# Binding the helices and strand edge of a KH domain

How does a protein grip a surface that is both greasy and positively charged? Nonpolar side chains favor burial, while lysines and arginines need water or a polar partner. The target here, the KH domain of heterogeneous nuclear rnp K-like protein 2 from Lachancea thermotolerans, presented both kinds side by side on its helices and strands.

Target sequence: IGNLRLIVSNSQVSSIIGTQGSRIKSLIEKHGVKVVASKNFLPDSQDRVVEIQGFPGAIASCLVDI

Starting nanobody (VHH): DVQLVESGGGLVQAGGSLRVSCAASGRTLDDYDMGWFRQAPGKEREFVAAITSEYDVIYYADSVKGRFTISRDSAKNTVYLQMNSLKPEDTAVYYCAANSDYIVFGLFEPSDFDYWGQGTQVTVSS

Structure prediction before any mutation:
Amino acid sequence: IGNLRLIVSNSQVSSIIGTQGSRIKSLIEKHGVKVVASKNFLPDSQDRVVEIQGFPGAIASCLVDI
Amino acid sequence: DVQLVESGGGLVQAGGSLRVSCAASGRTLDDYDMGWFRQAPGKEREFVAAITSEYDVIYYADSVKGRFTISRDSAKNTVYLQMNSLKPEDTAVYYCAANSDYIVFGLFEPSDFDYWGQGTQVTVSS
């Protein structure tokens, strides 16, 4: 089980989520990964930390789809 | 520091409907991922439904999709679970849960949540 942390703008997070969460739900189901985002933005930014958790191969597959 | 109190449980016949509520105090629910879990006797707590704090993404367990609806009323600082077409296998203690540190986008587990209510019993008779 690994962790990958990304810095992603809030607009990019919205794109990953998709309409009513359709894209993020598909990504999680397809790759079997857990995805979380930091509640707070990074200092002086509109960026969040997004963390993808899972087996390394699954994380890699998920990242390619993003 | 948020306190959660469930209410609205009871006895209902199969095919019936029931709405359970989770009232929060101390902090506003708008800042929390909110979830419903349930626990039947002799079983582990299982995920039922969740709504995320910012993007309002809604999730359901496959066993309840199309029958249950989660909603949030920010003015009343309350989360609801509307349960329709109830089955005997829905019998359980229903727990409200909250987490403020992250926005979780699926694969919800009890360990994702820091705050829990005491639960409300829902019993579905055949």

The structures and outcomes below all came from computation, and none was checked at the bench. Numbering runs sequentially along each chain, without an antibody scheme. Swaps always refer to the binder, and each design was compared with the parent sequence, the best found up to that point.

## The helical face and the strand edge

The first design was Y55→M + D101→G. In CDR2, Y55 had hydrogen-bonded to target N10 and R48 and rested against V13, I17 and R48; D101 in CDR3 only grazed S38 and K39. With these swaps, the binder was predicted to hold the target less firmly. G101 gained a backbone hydrogen bond with K39, but M55 kept only I17, suggesting that a flexible chain covered this patch less well than a ring.

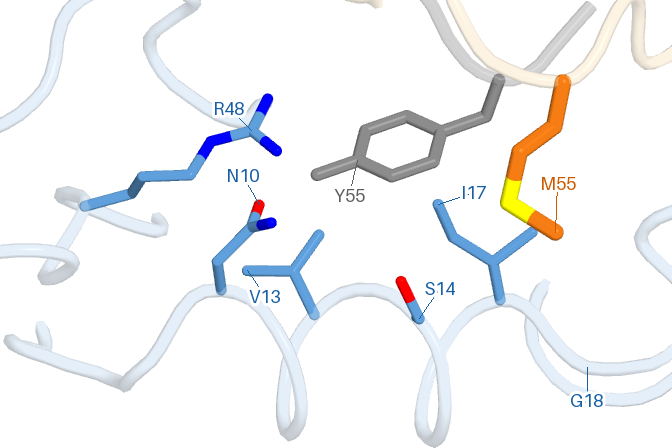
Y55→M beside target N10, V13, I17 and R48, with the old side chain gray, the new one orange and target residues blue. The close-ups each come from a single predicted structure, whose polar contacts are dashed; the discussion ignores those that don't recur across predictions.

Next came S100→D + D112→W, both in CDR3. S100 had hardly reached target K39, while D112 formed a salt bridge with K34. Predicted affinity was reduced. D100 remained peripheral, and W112 lay against K34 and V36. The added packing probably did not repay the lost charge pair.

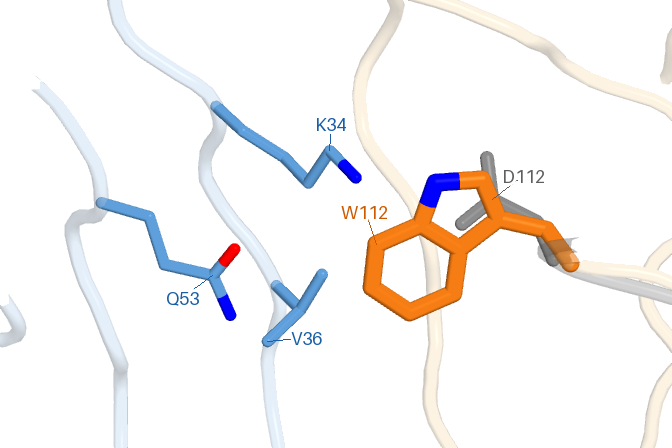
D112→W near target K34 and V36.

I103→F + L107→Q altered two nonpolar CDR3 residues. I103 had paired its backbone with target A37 and leaned on K39; L107 lay against I28 and K34. The modelled effect on binding was essentially nil, and the parent stayed. F103 kept the pairing, while Q107 traded I28 for hydrogen bonds to K34 and the V33 backbone. Binder Y55 lost its hydrogen bonds, so gains and losses may have cancelled.

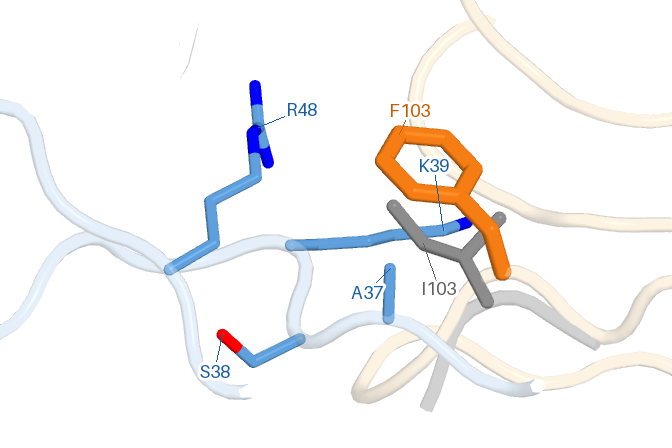
I103→F near target A37, K39 and R48.

D31→E + L107→P changed that leucine along with a CDR1 residue whose backbone bonded to target K39. The binder was expected to hold on about as firmly, so neither swap was kept. E31 retained the bond, which needed no particular side chain, and P107 still met I28 and K34.

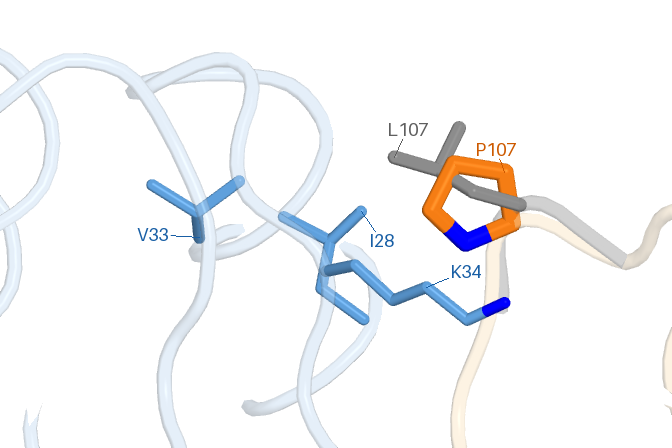
L107→P beside target I28 and K34.

In I103→Y + F105→V, the second swap replaced a ring that touched helical I17 and I24 and strand residues V35, V36 and A37 of the target. Computed affinity dropped sharply. Both positions kept their backbone pairing, but V105 reached only I24, I28 and V35. Although Y103 picked up I17, valine was probably too small to fill the space between helices and strand.

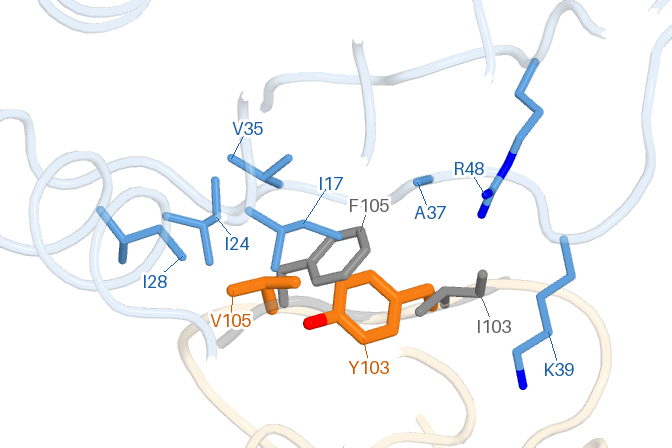
F105→V and I103→Y among target I17, I24, I28, V35 and A37.

## The contacts of CDR2 and CDR3

V57→L + D101→R replaced a CDR2 valine resting on target G21 and the aspartate at the fringe of S38 and K39. The pair improved predicted binding and became the parent sequence. L57 reached I17 and Q20, R101 made a backbone bond with K39, and binder D33 gained a salt bridge to K39. Glycine at 101 had made the same backbone bond, so leucine's longer reach may have mattered, though neither swap was tried alone.

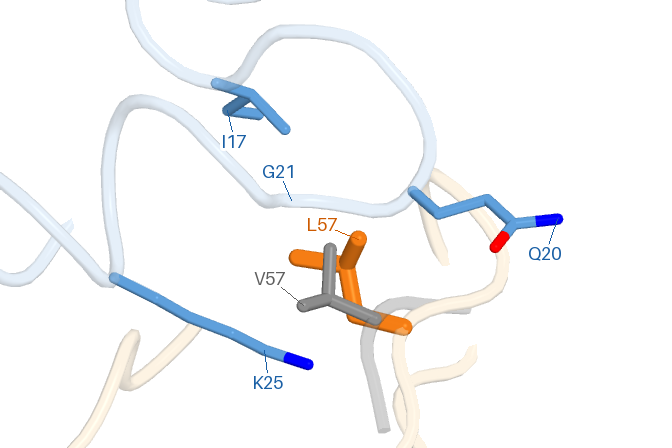
V57→L near target I17, Q20 and G21.

Y102→V + I103→N changed a tyrosine lying on target V36 and S38 and the isoleucine against K39. The modelled grip became far weaker. V102 touched only V36, and N103 kept the contacts of isoleucine, but binder Y55 lost N10 and V13. Asparagine may have been a poor partner for the nonpolar stem of K39.

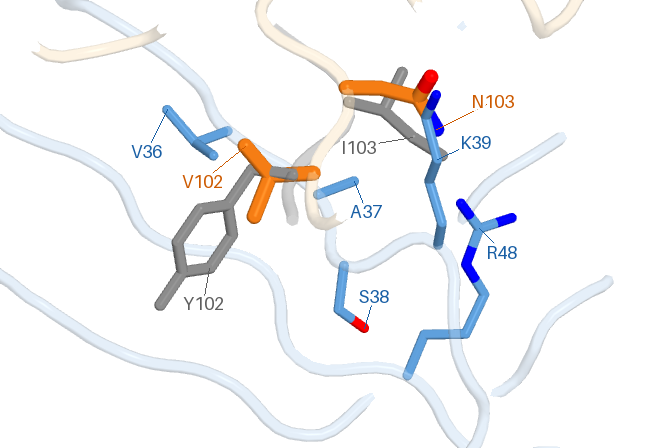
I103→N and Y102→V along target V36, A37, S38 and K39.

Y55→L + F105→W exchanged the ring on target V13, S14 and I17 and the ring between helices and strand. Predicted affinity was greatly reduced. No reliable bound arrangement emerged, so crowding by tryptophan and poor coverage by leucine remained only conjectures.

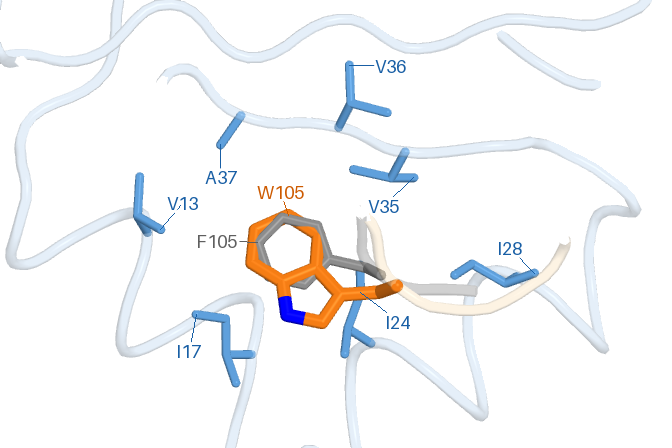
F105→W with target I17, I24, V35 and A37.

## The flanks near K25, K34 and K39

D31→Y + L107→I followed. In this parent, D31 only brushed target K39, while L107 touched I28 and K34 and bonded to K34 through its backbone. The variant reduced computed binding. Both new residues reproduced the old contacts, which left the loss unexplained.

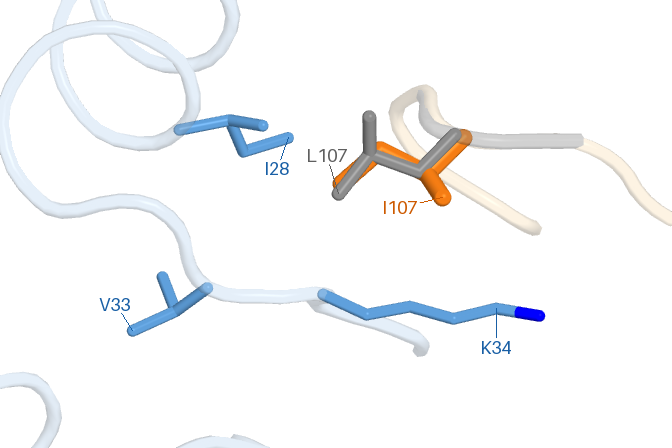
L107→I beside target I28 and K34.

L57→R + S100→P replaced the leucine on target I17 and Q20 and the serine at the edge of K39. The binder was predicted to hold far less firmly. R57 touched Q20 and G21 but left I17, and binder I58 and Y59 lost K25. Added positive charge near that lysine may have displaced CDR2, or proline may have strained CDR3.

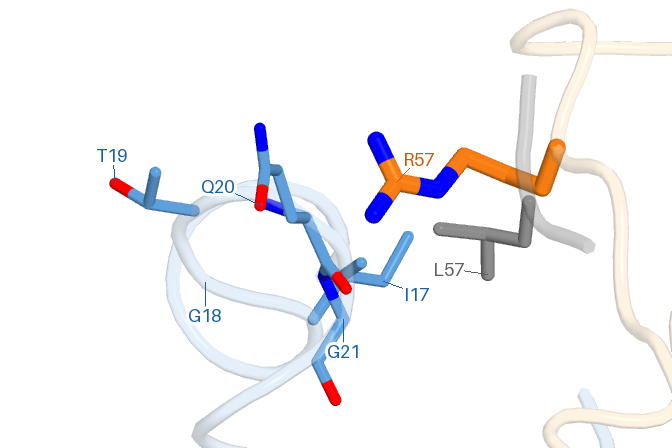
L57→R near target I17, Q20 and G21.

S53→G + G106→V involved a CDR2 serine hydrogen-bonded to target K39 and a CDR3 glycine that skimmed I28 and K34. Expected affinity fell steeply. G53 lost the bond, and although V106 met K25 and I28, binder I58 and L107 lost backbone bonds to the target. The loop may have needed glycine's small size and flexibility.

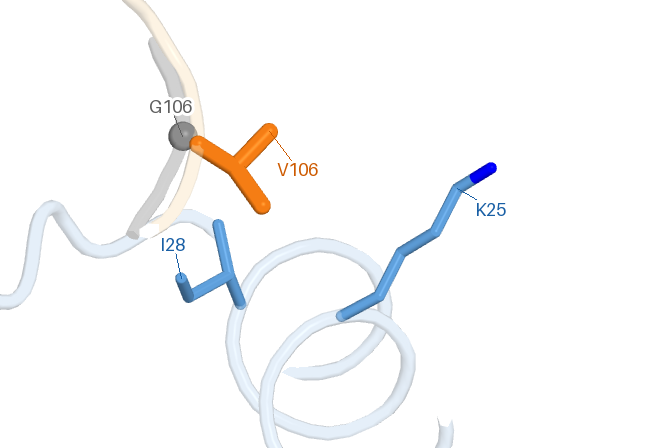
G106→V beside target K25 and I28.

S53→N + D112→A changed the same serine and the aspartate paired with target K34. The predicted effect was a large loss of binding. The complex could not be modelled with confidence, but disturbing partners of both lysines at once was a plausible cause.

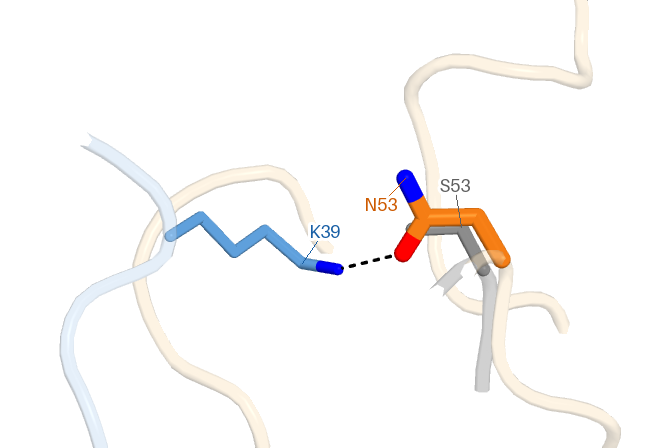
S53→N with target K39.

D33→T + L107→V replaced the aspartate bridging to target K39 and the leucine on I28 and K34. The modelled hold loosened. T33 made no lasting contact, and V107 touched only K34. Since glutamine at 107 had also left I28 without a net penalty, the missing salt bridge seemed the likelier cause.

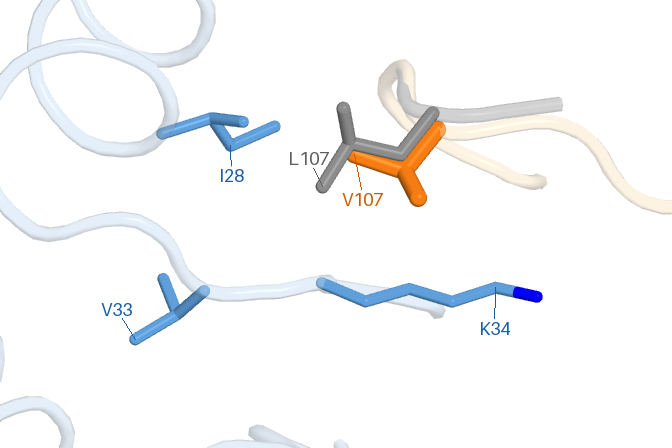
L107→V near target I28 and K34.

## The strands and the surroundings of R48

Y102→W + I103→R placed larger residues where the binder met target V36, S38, A37 and K39. Predicted affinity was much reduced. W102 spread onto A37 and V49, but R103 brought a positive charge close to K39, which lost its bonds to binder D33 and S53. Repulsion probably outweighed the extra packing.

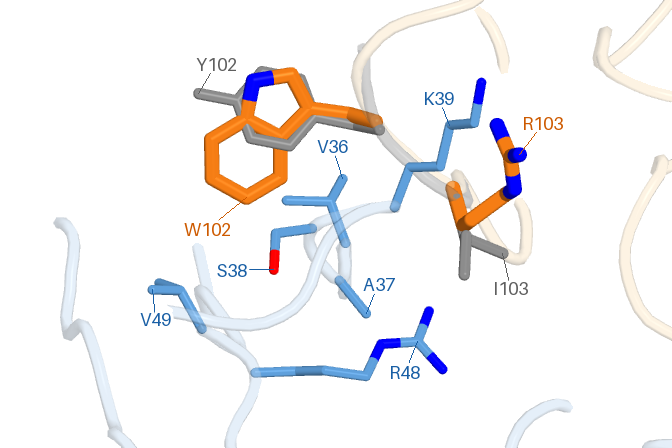
I103→R and Y102→W near target V36, A37, S38, K39 and V49.

G106→Q + E109→D changed two CDR3 residues that lay just within reach of target K34, the glycine also skimming I28. The variant cut computed binding sharply. Q106 packed against both and bonded to the V35 backbone, but D109 had no stable contact and binder R101 lost its bond with K39. As with valine, a side chain at 106 may have shifted the loop.

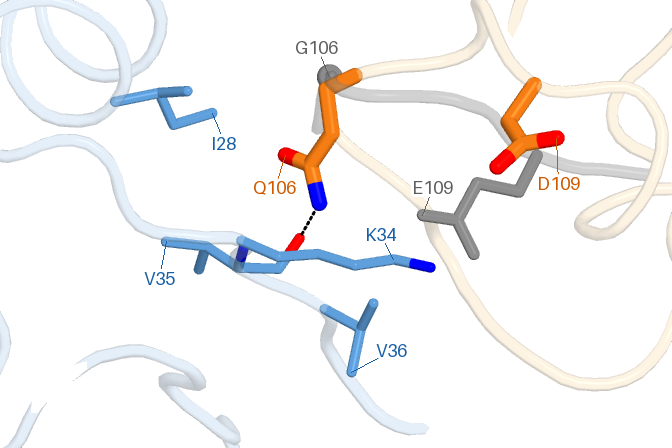
G106→Q and E109→D near target I28, K34 and V35.

E54→R + I103→F replaced a CDR2 glutamate, here salt-bridged to target K39, and the isoleucine paired with A37. The binder was expected to hold much less firmly. R54 sat close to the like-charged R48, while F103 kept its pairing. Phenylalanine had been tolerated earlier, so the charge reversal was the stronger suspect.

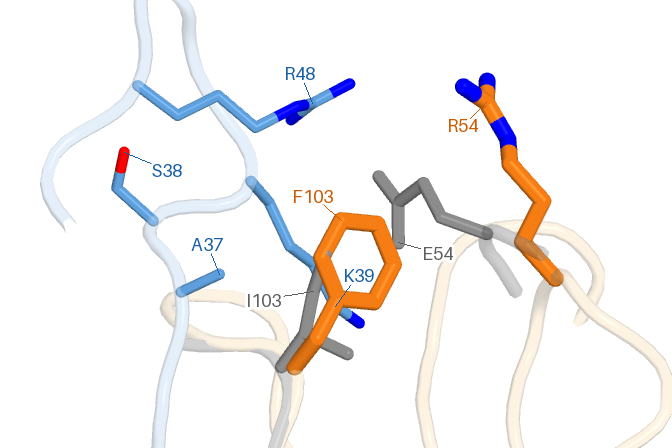
I103→F and E54→R near target A37, K39 and R48.

Y55→F + S100→L removed the hydroxyl from a tyrosine that bonded to target N10 and R48, and enlarged the serine near K39. Predicted affinity improved, and this became the parent sequence. F55 lay against V13, S14, I17 and R48, while L100 stayed peripheral. The ring apparently mattered more than its hydrogen bonds, though leucine might have helped by shaping CDR3.

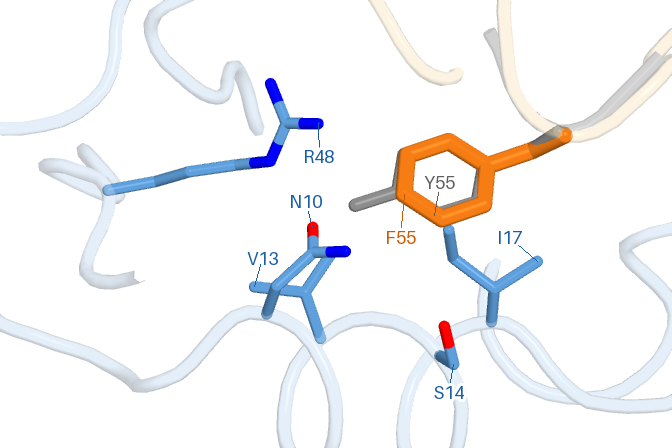
Y55→F among target N10, V13, S14, I17 and R48.

D31→E + E54→Q changed a residue whose backbone again bonded to target K39 and a glutamate now bridging both K39 and R48. The pair reduced modelled binding. E31 kept its bond, whereas Q54 offered only hydrogen bonds, to R48 and the K39 backbone. Since D31→E had been tolerated before, the lost charge probably explained the result.

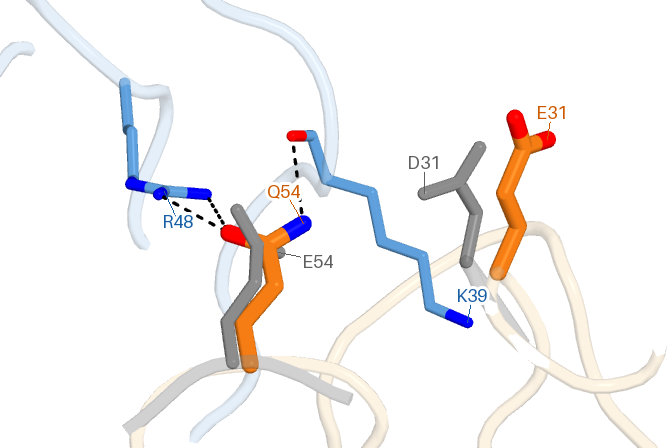
E54→Q and D31→E beside target K39 and R48.

Y59→F + Y102→T replaced tyrosines resting on target K25 and on V36 and S38, respectively. The binder was predicted to hold more firmly, and both swaps were kept. F59 stayed on K25, and T102 touched only V36. These contacts did not explain the gain, but they suggested that the earlier loss with similarly sized V102 owed more to I103→N.

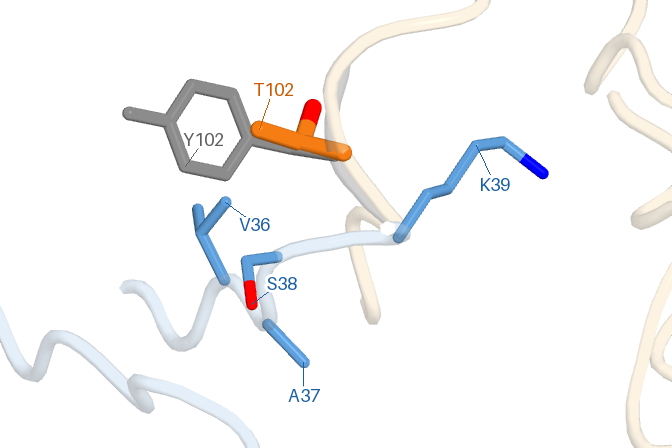
Y102→T near target V36 and S38.

## The interface as a whole

The best design carried Y55→F + V57→L + Y59→F + S100→L + D101→R + Y102→T. It was predicted to bind far better than the starting nanobody, with a confidently modelled interface.

Final sequence: DVQLVESGGGLVQAGGSLRVSCAASGRTLDDYDMGWFRQAPGKEREFVAAITSEFDLIFYADSVKGRFTISRDSAKNTVYLQMNSLKPEDTAVYYCAANLRTIVFGLFEPSDFDYWGQGTQVTVSS

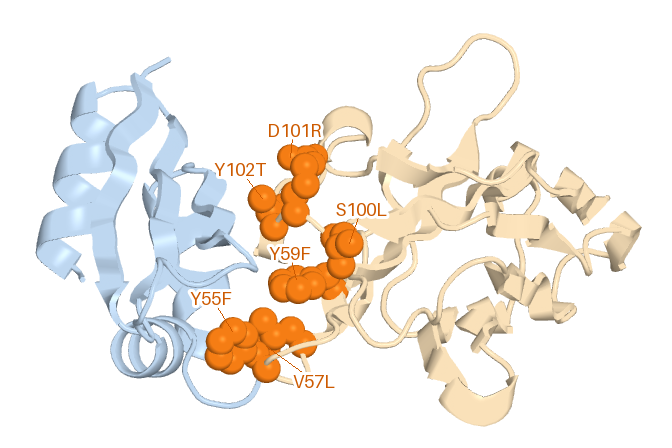
The final complex, with the target pale blue, the binder pale orange and side chains that differ from the start as orange spheres.

Because swaps came in pairs, the lessons for single positions were inferences. The predictions favored a nonpolar center: binder F105 between the target's helices and strand, an aromatic ring at 55 over V13 and I17, and leucine at 57 reaching I17. Backbone bonds from binder 103 and 105 to target A37 and V35 aligned CDR3, with a hydrophobic residue at 103 and glycine at 106. Position 107 accepted varied chemistry, and 102 needed no ring.

Around that center, the predictions favored acidic partners for the target's basic residues: D33 for K39, E54 for K39 and R48, and D112 for K34, with S53 adding a hydrogen bond. They disfavored removing those partners, resizing F105, adding bulk at 106, and placing positive charge at 54, 57 or 103, even when a new side chain touched more of the target.